# A helical minibinder against a DUF1488 protein

The binder covers a largely acidic surface of a DUF1488 domain-containing protein from Alcaligenaceae. A short strand bearing a proline runs through the site, bordered by loops and helices rich in aspartate and glutamate. The 80-residue minibinder meets this surface mainly through its second and third helices.

Target sequence: MGTFASATNAQVKDDDIIFSLTIKGEPRKFEISGDALRECFGAEDGTGSALLKAFERGSERIRAAAEEALNAPTDGITPLGTGDFEE

Starting binder sequence: SPKLTPEEKAEVQRLLEEYREELQQFIKDNPDEITEKVLWKFLMGFIARKAANASEKAKKALKNKAQVASMRAKKEFRRQ

Here is the predicted structure of the unmutated complex.
């Protein structure tokens, strides 16, 4: 398991990755879609290995998108899809 | 960190239920076009039409919840 995946306790679920960040003392859960991992971060297929490899490749952009999403109130999982990584 | 008022929370919940209904109809009407990009545009359009007067906090909360609904609906549709 890569450094970002380990630090965020990333888990493959179906073809998505669920992970956690603690920002400003608040733990928050996120779900990045397999479509985003394939289209934006180069996952070759939907296997857990390919998804986690793309998750590591995208770590800086994924953290930035997650931090931007924390500006919204939430009481559940925060989704990250292809729309969160366009351009 | 922003918090929703009880009024904002109720508004978000009402809009989310309306979104779920429109989403199911949209998928039914467009079964060959369901991608994350299409559903993202559908969601942004819904917010613009139905939540234009909501606070920014409420819009962001709605967007997150509705996006989860879209992701779940797409996965369920693909299983059929």
């Amino acid at each position: 398991m890569g450094t970002f995946a380990s630090a965020t306790n990333a888990q493959v679920k179906d073809d998505d990755i669920i992970f956690s960040l603690t920002i400003k003392g608040e733990p928050r859960k996120f779900e990045i879609s397999g479509d985003a991992l394939r289209e934006c971060f180069g996952a070759e297929d939907g296997t857990g290995s390919a998804l986690l490899k793309a998750f590591e490749r995208g770590s800086e952009r994924i953290r930035a998108a997650a931090e931007e999403a924390l500006n919204a109130p939430t009481d559940g999982i925060t989704p990250l899809g292809t729309g969160d990584f366009e351009e | 960190s922003p918090k929703l008022t009880p009024e904002e929370k109720a508004e978000v919940q009402r809009l989310l239920e309306e979104y779920r209904e429109e989403l199911q109809q949209f998928i039914k009407d467009n079964p060959d076009e369901i991608t994350e990009k299409v559903l993202w545009k559908f969601l942004m359009g819904f917010i613009a039409r139905k939540a234009a007067n909501a606070s920014e906090k409420a819009k962001k909360a709605l967007k997150n919840k509705a996006q989860v609904a879209s992701m779940r609906a797409k996965k369920e549709f693909r299983r059929q």

All structures and binding outcomes described here are computational predictions, and none comes from an assay. Each variant carries one or more swaps made on the running best, initially the starting design, and is compared with it.

## Around target Ser33, Pro79 and Gly83

Variant 1 changes binder glutamate 36 to asparagine. In the second helix, Glu36 hydrogen bonds to target Ser33 and the backbone of Thr82, while lying against the similarly charged Asp35. Predicted affinity is far lower. The calculation cannot place this variant reliably, so its contacts are unknown. Asparagine is polar but shorter, and may fail to reach the same partners.

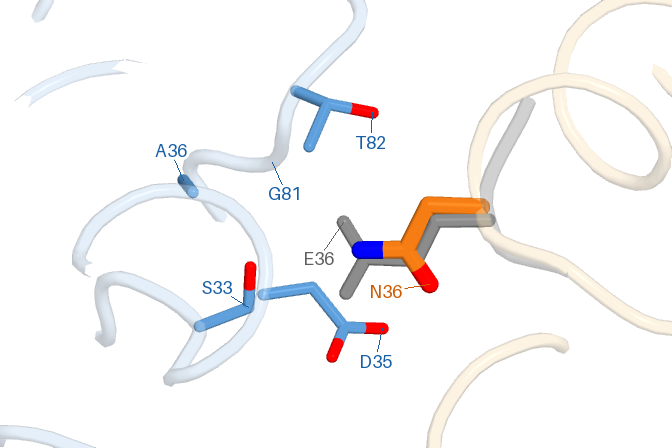
Glutamate 36 (gray) to asparagine (orange), overlaid on the earlier design's pose, with target Ser33, Asp35 and Thr82 (blue). Each close-up shows one of several predicted models, with close polar atoms joined by dashes; some don't hold up in repeat predictions, and the text doesn't count them.

Variant 2 changes binder methionine 71 to tyrosine, at a third-helix position that rests on target Glu31 and Pro79. The modelled interaction gets weaker, and no dependable binding geometry emerges. A flexible methionine plausibly fits a space that a rigid aromatic ring cannot.

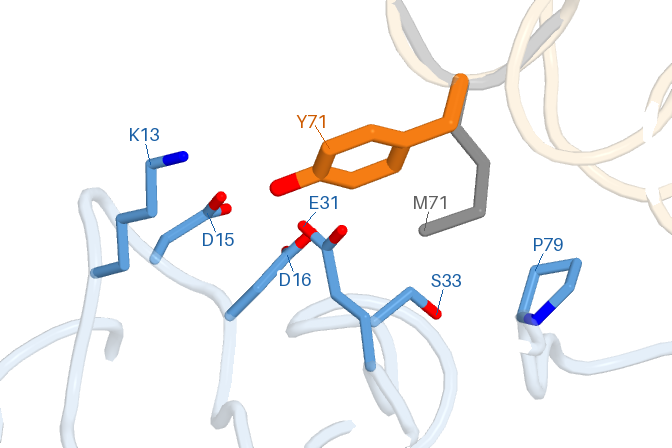
Methionine 71 to tyrosine, overlaid on the earlier pose, with target Glu31, Ser33 and Pro79.

Variant 3 changes binder glutamate 36 to arginine, reversing the charge of the residue that sits beside target Asp35 and bonds to Ser33 and Thr82. The calculation strongly disfavors it, and the binder's placement is uncertain. Although a positive charge might seem to suit Asp35, glutamate's ability to accept hydrogen bonds probably matters more here.

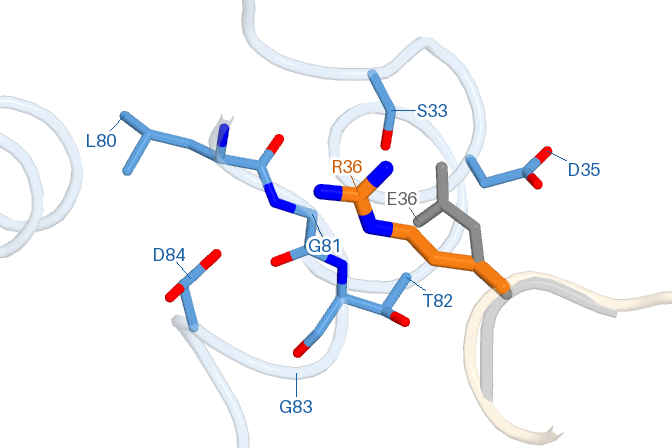
Glutamate 36 to arginine, overlaid on the earlier pose, with target Ser33, Asp35 and Thr82.

Variant 4 changes binder tryptophan 40 to arginine, replacing a second-helix ring that lies over target Gly83. Predicted affinity is essentially unchanged, and the starting design remains the running best. Arg40 finds no lasting partner. Binder Gln67 loses its hydrogen bond to target Asp84, while binder Val68 gains contact with target Ile77, and binder Lys75 with target Asp14 and Asp16. Either these shifts compensate or the tryptophan contributes little.

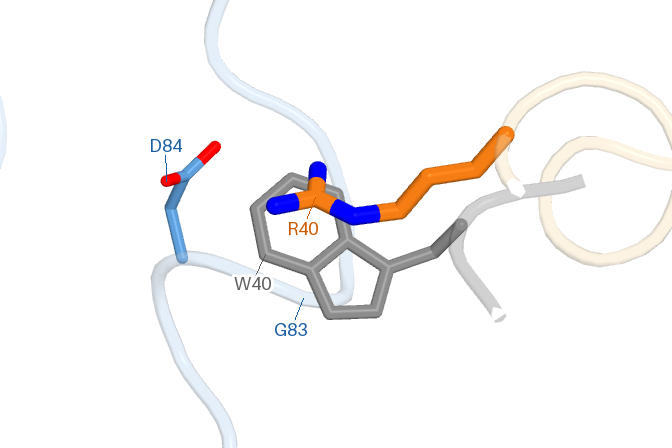
Tryptophan 40 to arginine, with target Gly83 and Asp84.

## The third helix along target Ala72 to Pro79

Variant 5 changes binder valine 68 to leucine. The valine, in the middle of the third helix, touches target Pro79. The modelled interaction gets much stronger, and this variant becomes the running best. Leu68 keeps Pro79 and also reaches target Ile77, suggesting that the longer side chain covers this nonpolar patch more fully. Elsewhere, binder Lys75 trades its salt bridge to target Glu31 for one to Asp15, and binder Arg78 approaches the like charge of target Arg38.

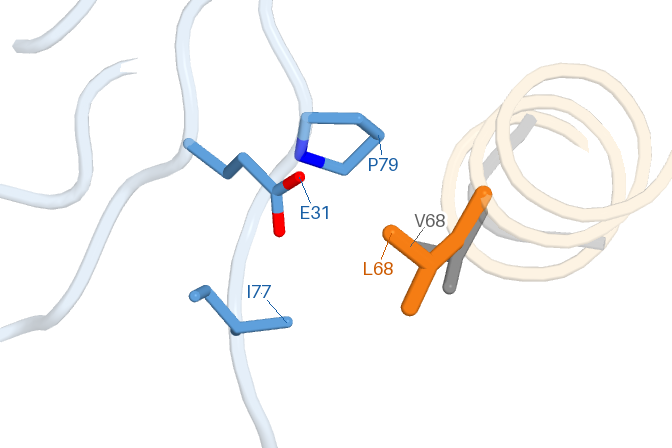
Valine 68 to leucine, with target Glu31, Ile77 and Pro79.

Variant 6 changes binder lysine 57 to asparagine, where the third helix leans on Pro73 in a target loop. The calculation shows no clear preference, and the swap is not kept. Asn57 still touches Pro73, so this contact appears to need neither the length nor the charge of lysine.

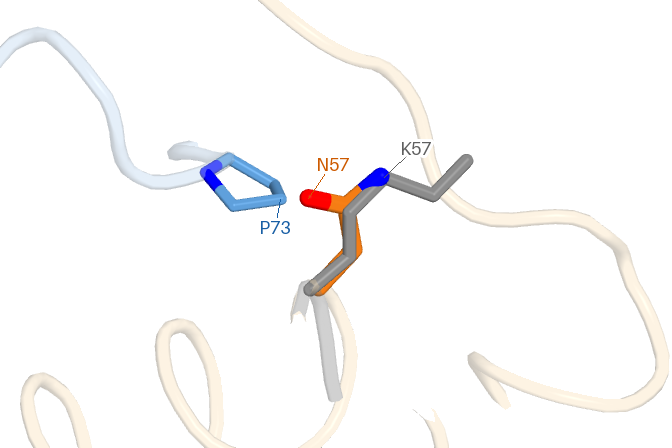
Lysine 57 to asparagine, with target Pro73.

Variant 7 changes binder lysine 63 to glutamate and leucine 68 to tyrosine. Lys63 forms a salt bridge with target Asp84, and Leu68 covers target Ile77 and Pro79. Predicted affinity is much lower. Tyr68 retains the leucine's neighbors, but Glu63 has no stable partner. Binder Trp40 also leaves target Gly83, and binder Asn64 leaves Pro79. Repulsion from Asp84 and crowding by the ring are both plausible, but their effects cannot be separated.

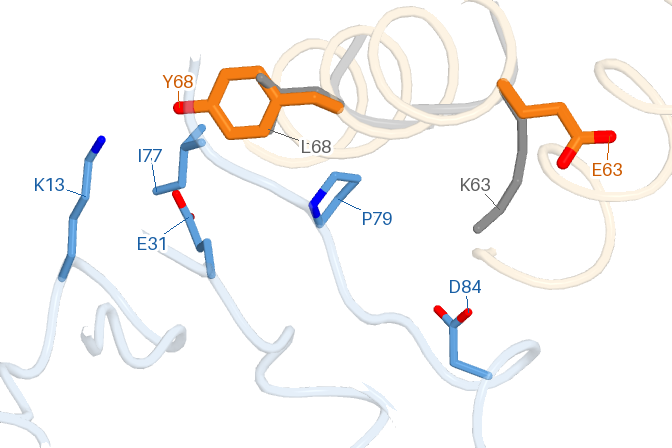
Leucine 68 to tyrosine and lysine 63 to glutamate, with target Ile77, Pro79 and Asp84.

Variant 8 changes binder leucine 68 to histidine, again at the contact with target Ile77 and Pro79. This swap is heavily disfavored by the calculation. His68 keeps only Pro79, from which binder Asn64 withdraws. Binder Lys75 switches from target Asp15 back to Glu31, and binder Arg72 moves away from target Lys13. The polar ring is probably a poor substitute for leucine's hydrocarbon surface against Ile77.

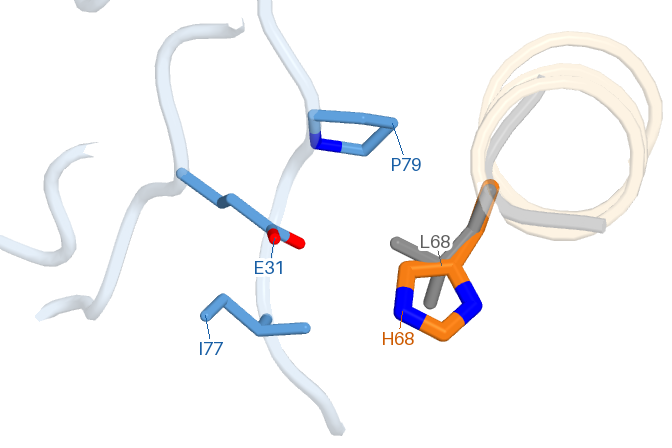
Leucine 68 to histidine, with target Glu31, Ile77 and Pro79.

Variant 9 changes binder asparagine 64 to tyrosine. One helical turn from Leu68, the asparagine contacts target Pro79. Predicted affinity is higher, so Tyr64 joins Leu68 in the running best. The ring spreads across target Ala69, Ala72, Thr78 and Pro79, and likely helps by filling the space between the target's helix and strand. Binder Lys60 also gains a salt bridge and a backbone hydrogen bond with target Glu68. Binder Lys57 leaves target Pro73, and binder Arg78 moves away from target Arg38.

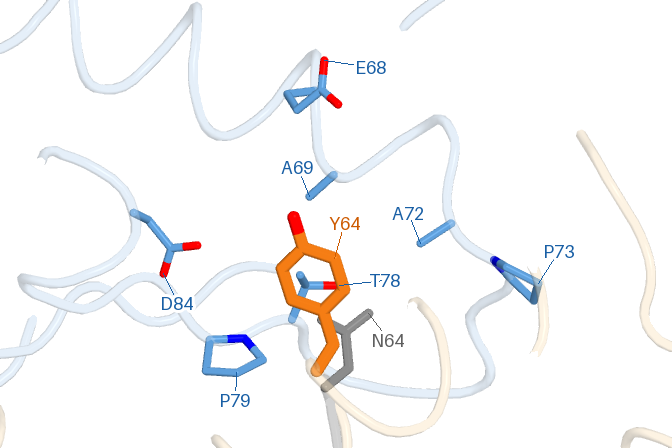
Asparagine 64 to tyrosine, with target Ala69, Ala72, Thr78 and Pro79.

Variant 10 changes binder lysine 60 to proline. Besides its polar links to target Glu68, the lysine rests against target Ala72. The modelled interaction is about as strong as before, and Lys60 stays. Pro60 keeps Ala72 but loses Glu68, while binder Pro2 gains contact with target Pro73. The links to Glu68 may be worth little, and proline is perhaps tolerated because it sits early in the helix.

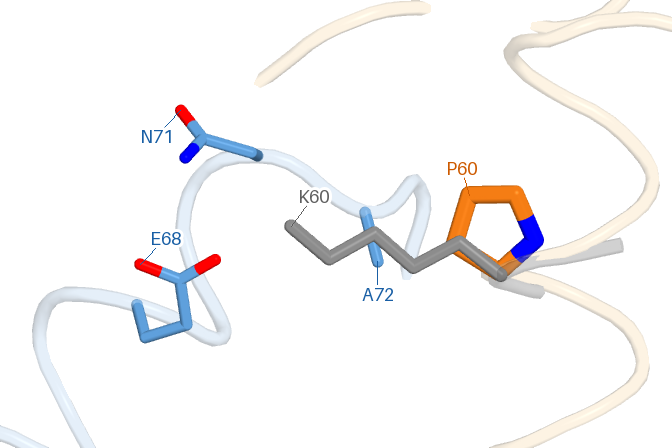
Lysine 60 to proline, with target Glu68, Asn71 and Ala72.

## The flanks at target Asp35 and Ala72

Variant 11 changes binder glutamate 36 to leucine and lysine 74 to asparagine. Glu36 hydrogen bonds to target Ser33 and Thr82, and Lys74 pairs with the charge of target Asp35. The modelled interaction gets far weaker, with no trustworthy arrangement of the complex. Loss of the hydrogen bonds would fit the earlier swaps at position 36, although this variant alone cannot assign the cause.

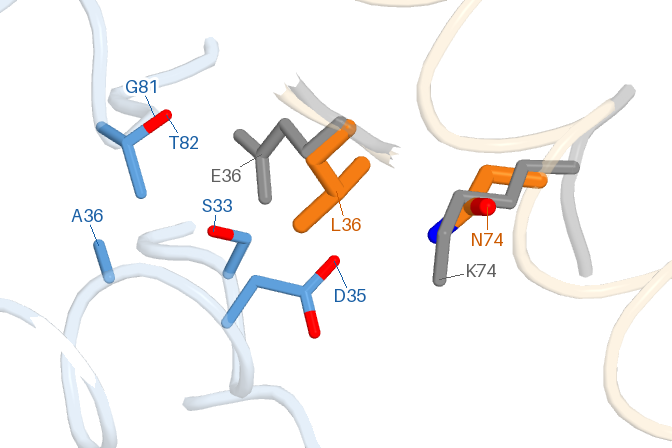
Glutamate 36 to leucine and lysine 74 to asparagine, overlaid on the earlier pose, with target Ser33, Asp35 and Thr82.

Variant 12 changes binder lysine 60 to methionine, at the position that engages target Glu68 and Ala72. Predicted affinity hardly moves, and the running best is retained. Met60 lies against target Asn71 and Ala72, and binder Pro2 again meets target Pro73. Since lysine, proline and methionine fare alike, a charge here seems dispensable.

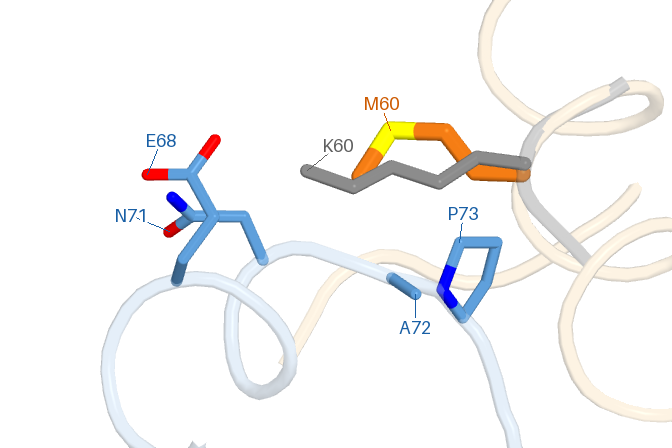
Lysine 60 to methionine, with target Glu68, Asn71 and Ala72.

Variant 13 changes only binder glutamate 36 to leucine, replacing the partner of target Ser33, Asp35 and Thr82. The calculation disfavors it by a wide margin. Leu36 still touches Asp35 but cannot supply the side-chain hydrogen bonds, which apparently outweigh any relief from charge repulsion. This swap could by itself account for variant 11, leaving the effect of Asn74 unknown.

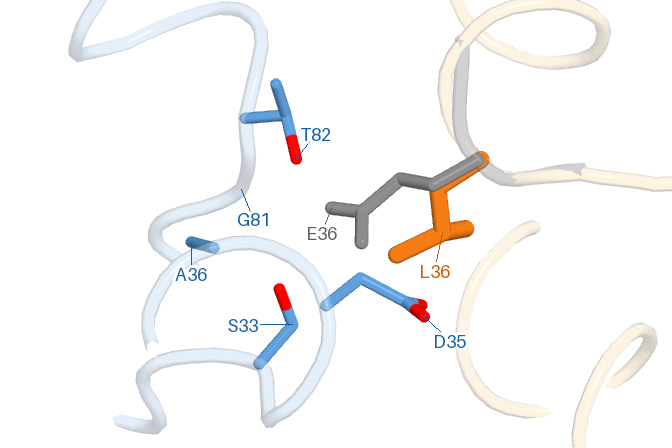
Glutamate 36 to leucine, with target Ser33, Asp35 and Thr82.

Variant 14 changes binder alanine 54 to serine and tyrosine 64 to asparagine. Ala54 lies in a loop without a persistent target contact, whereas Tyr64 spans target Ala69, Ala72, Thr78 and Pro79. Predicted affinity is lower. Ser54 remains unengaged, Asn64 reaches only Pro79, and binder Lys60 loses its links to target Glu68. Because this mirrors variant 9, removal of the ring is the likelier cause.

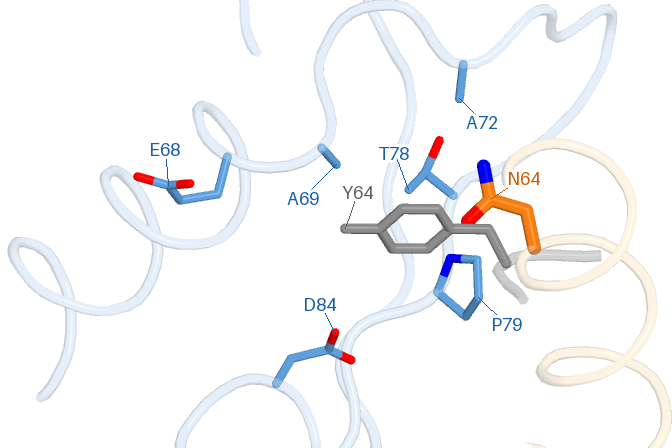
Tyrosine 64 to asparagine, with target Ala69, Ala72, Thr78 and Pro79.

## The target's acidic rim and Pro79 strand

Variant 15 changes binder lysine 37 to arginine and lysine 74 to leucine. Lys37 only grazes target Glu39, Thr82 and Glu86, while Lys74 forms a salt bridge with target Asp35. The calculation favors the pair, and both swaps enter the running best. Arg37 makes salt bridges to Glu39 and Glu86 and rests on Thr82. Leu74 has little contact with Asp35, but binder Arg78 takes over that salt bridge, close to the like charge of target Arg38. Arginine's broad charged group may suit the glutamates better, although neither swap is tested alone.

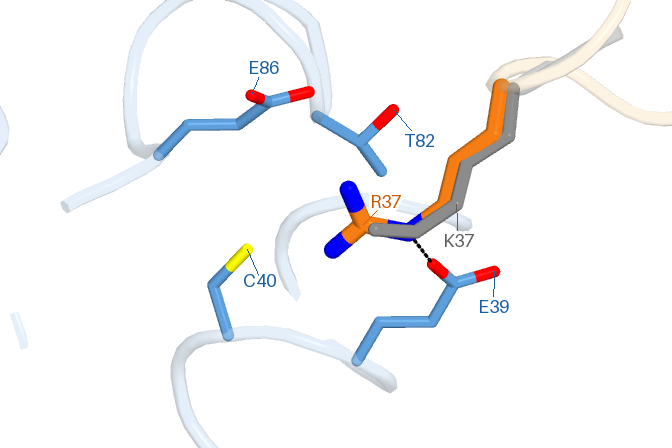
Lysine 37 to arginine, with target Glu39, Thr82 and Glu86.

Variant 16 changes binder glutamine 67 to alanine and leucine 68 to phenylalanine. Gln67 touches target Pro79 and hydrogen bonds to Asp84, while Leu68 sits on target Ile77 and Pro79. The modelled interaction gets weaker, and neither swap is kept. Ala67 loses the hydrogen bond and scarcely reaches Pro79, whereas Phe68 retains Ile77 and Pro79. The cost could come from the missing glutamine, a poorer fit of the ring, or both.

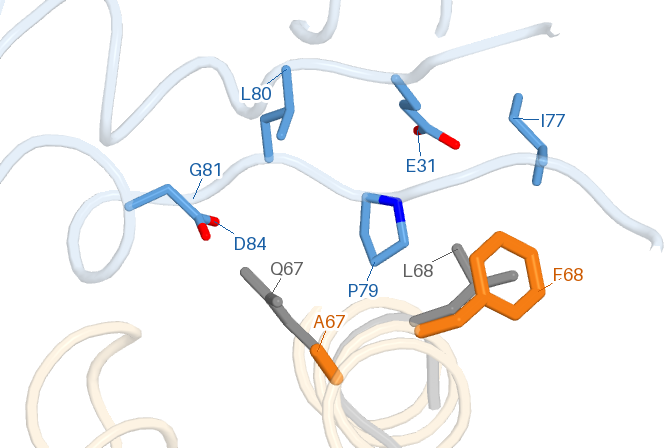
Leucine 68 to phenylalanine and glutamine 67 to alanine, with target Ile77, Pro79 and Asp84.

## The interface as a whole

The overall best design is variant 15, with a confidently modelled interface and far higher predicted affinity than the start. It carries lysine 37 to arginine, asparagine 64 to tyrosine, valine 68 to leucine and lysine 74 to leucine.

Final binder sequence: SPKLTPEEKAEVQRLLEEYREELQQFIKDNPDEITERVLWKFLMGFIARKAANASEKAKKALKYKAQLASMRALKEFRRQ

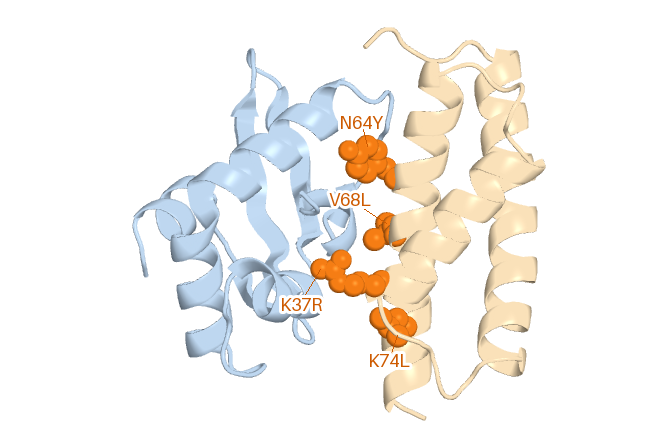
The final complex, with the target pale blue, the binder pale orange and the side chains that differ from the start as orange spheres.

The predictions favor a binder that covers the nonpolar patch around target Pro79, with leucine at binder position 68 reaching target Ile77 and tyrosine at 64 extending toward target Ala69 and Ala72. They also favor glutamate at 36, hydrogen bonded to target Ser33 and Thr82 despite the nearby Asp35, and methionine over tyrosine at 71. Around this center, the preferred design meets target carboxylates with Gln67 and basic residues such as Arg37, Lys63 and Arg78, whose individual contributions are not isolated. Binder positions 40, 57 and 60 tolerate the swaps tried.

The calculations argue against asparagine, arginine or leucine at 36, asparagine at 64, and valine or histidine at 68. Tyrosine or phenylalanine at 68, glutamate at 63 and alanine at 67 also call for caution, although each is disfavored only as part of a pair.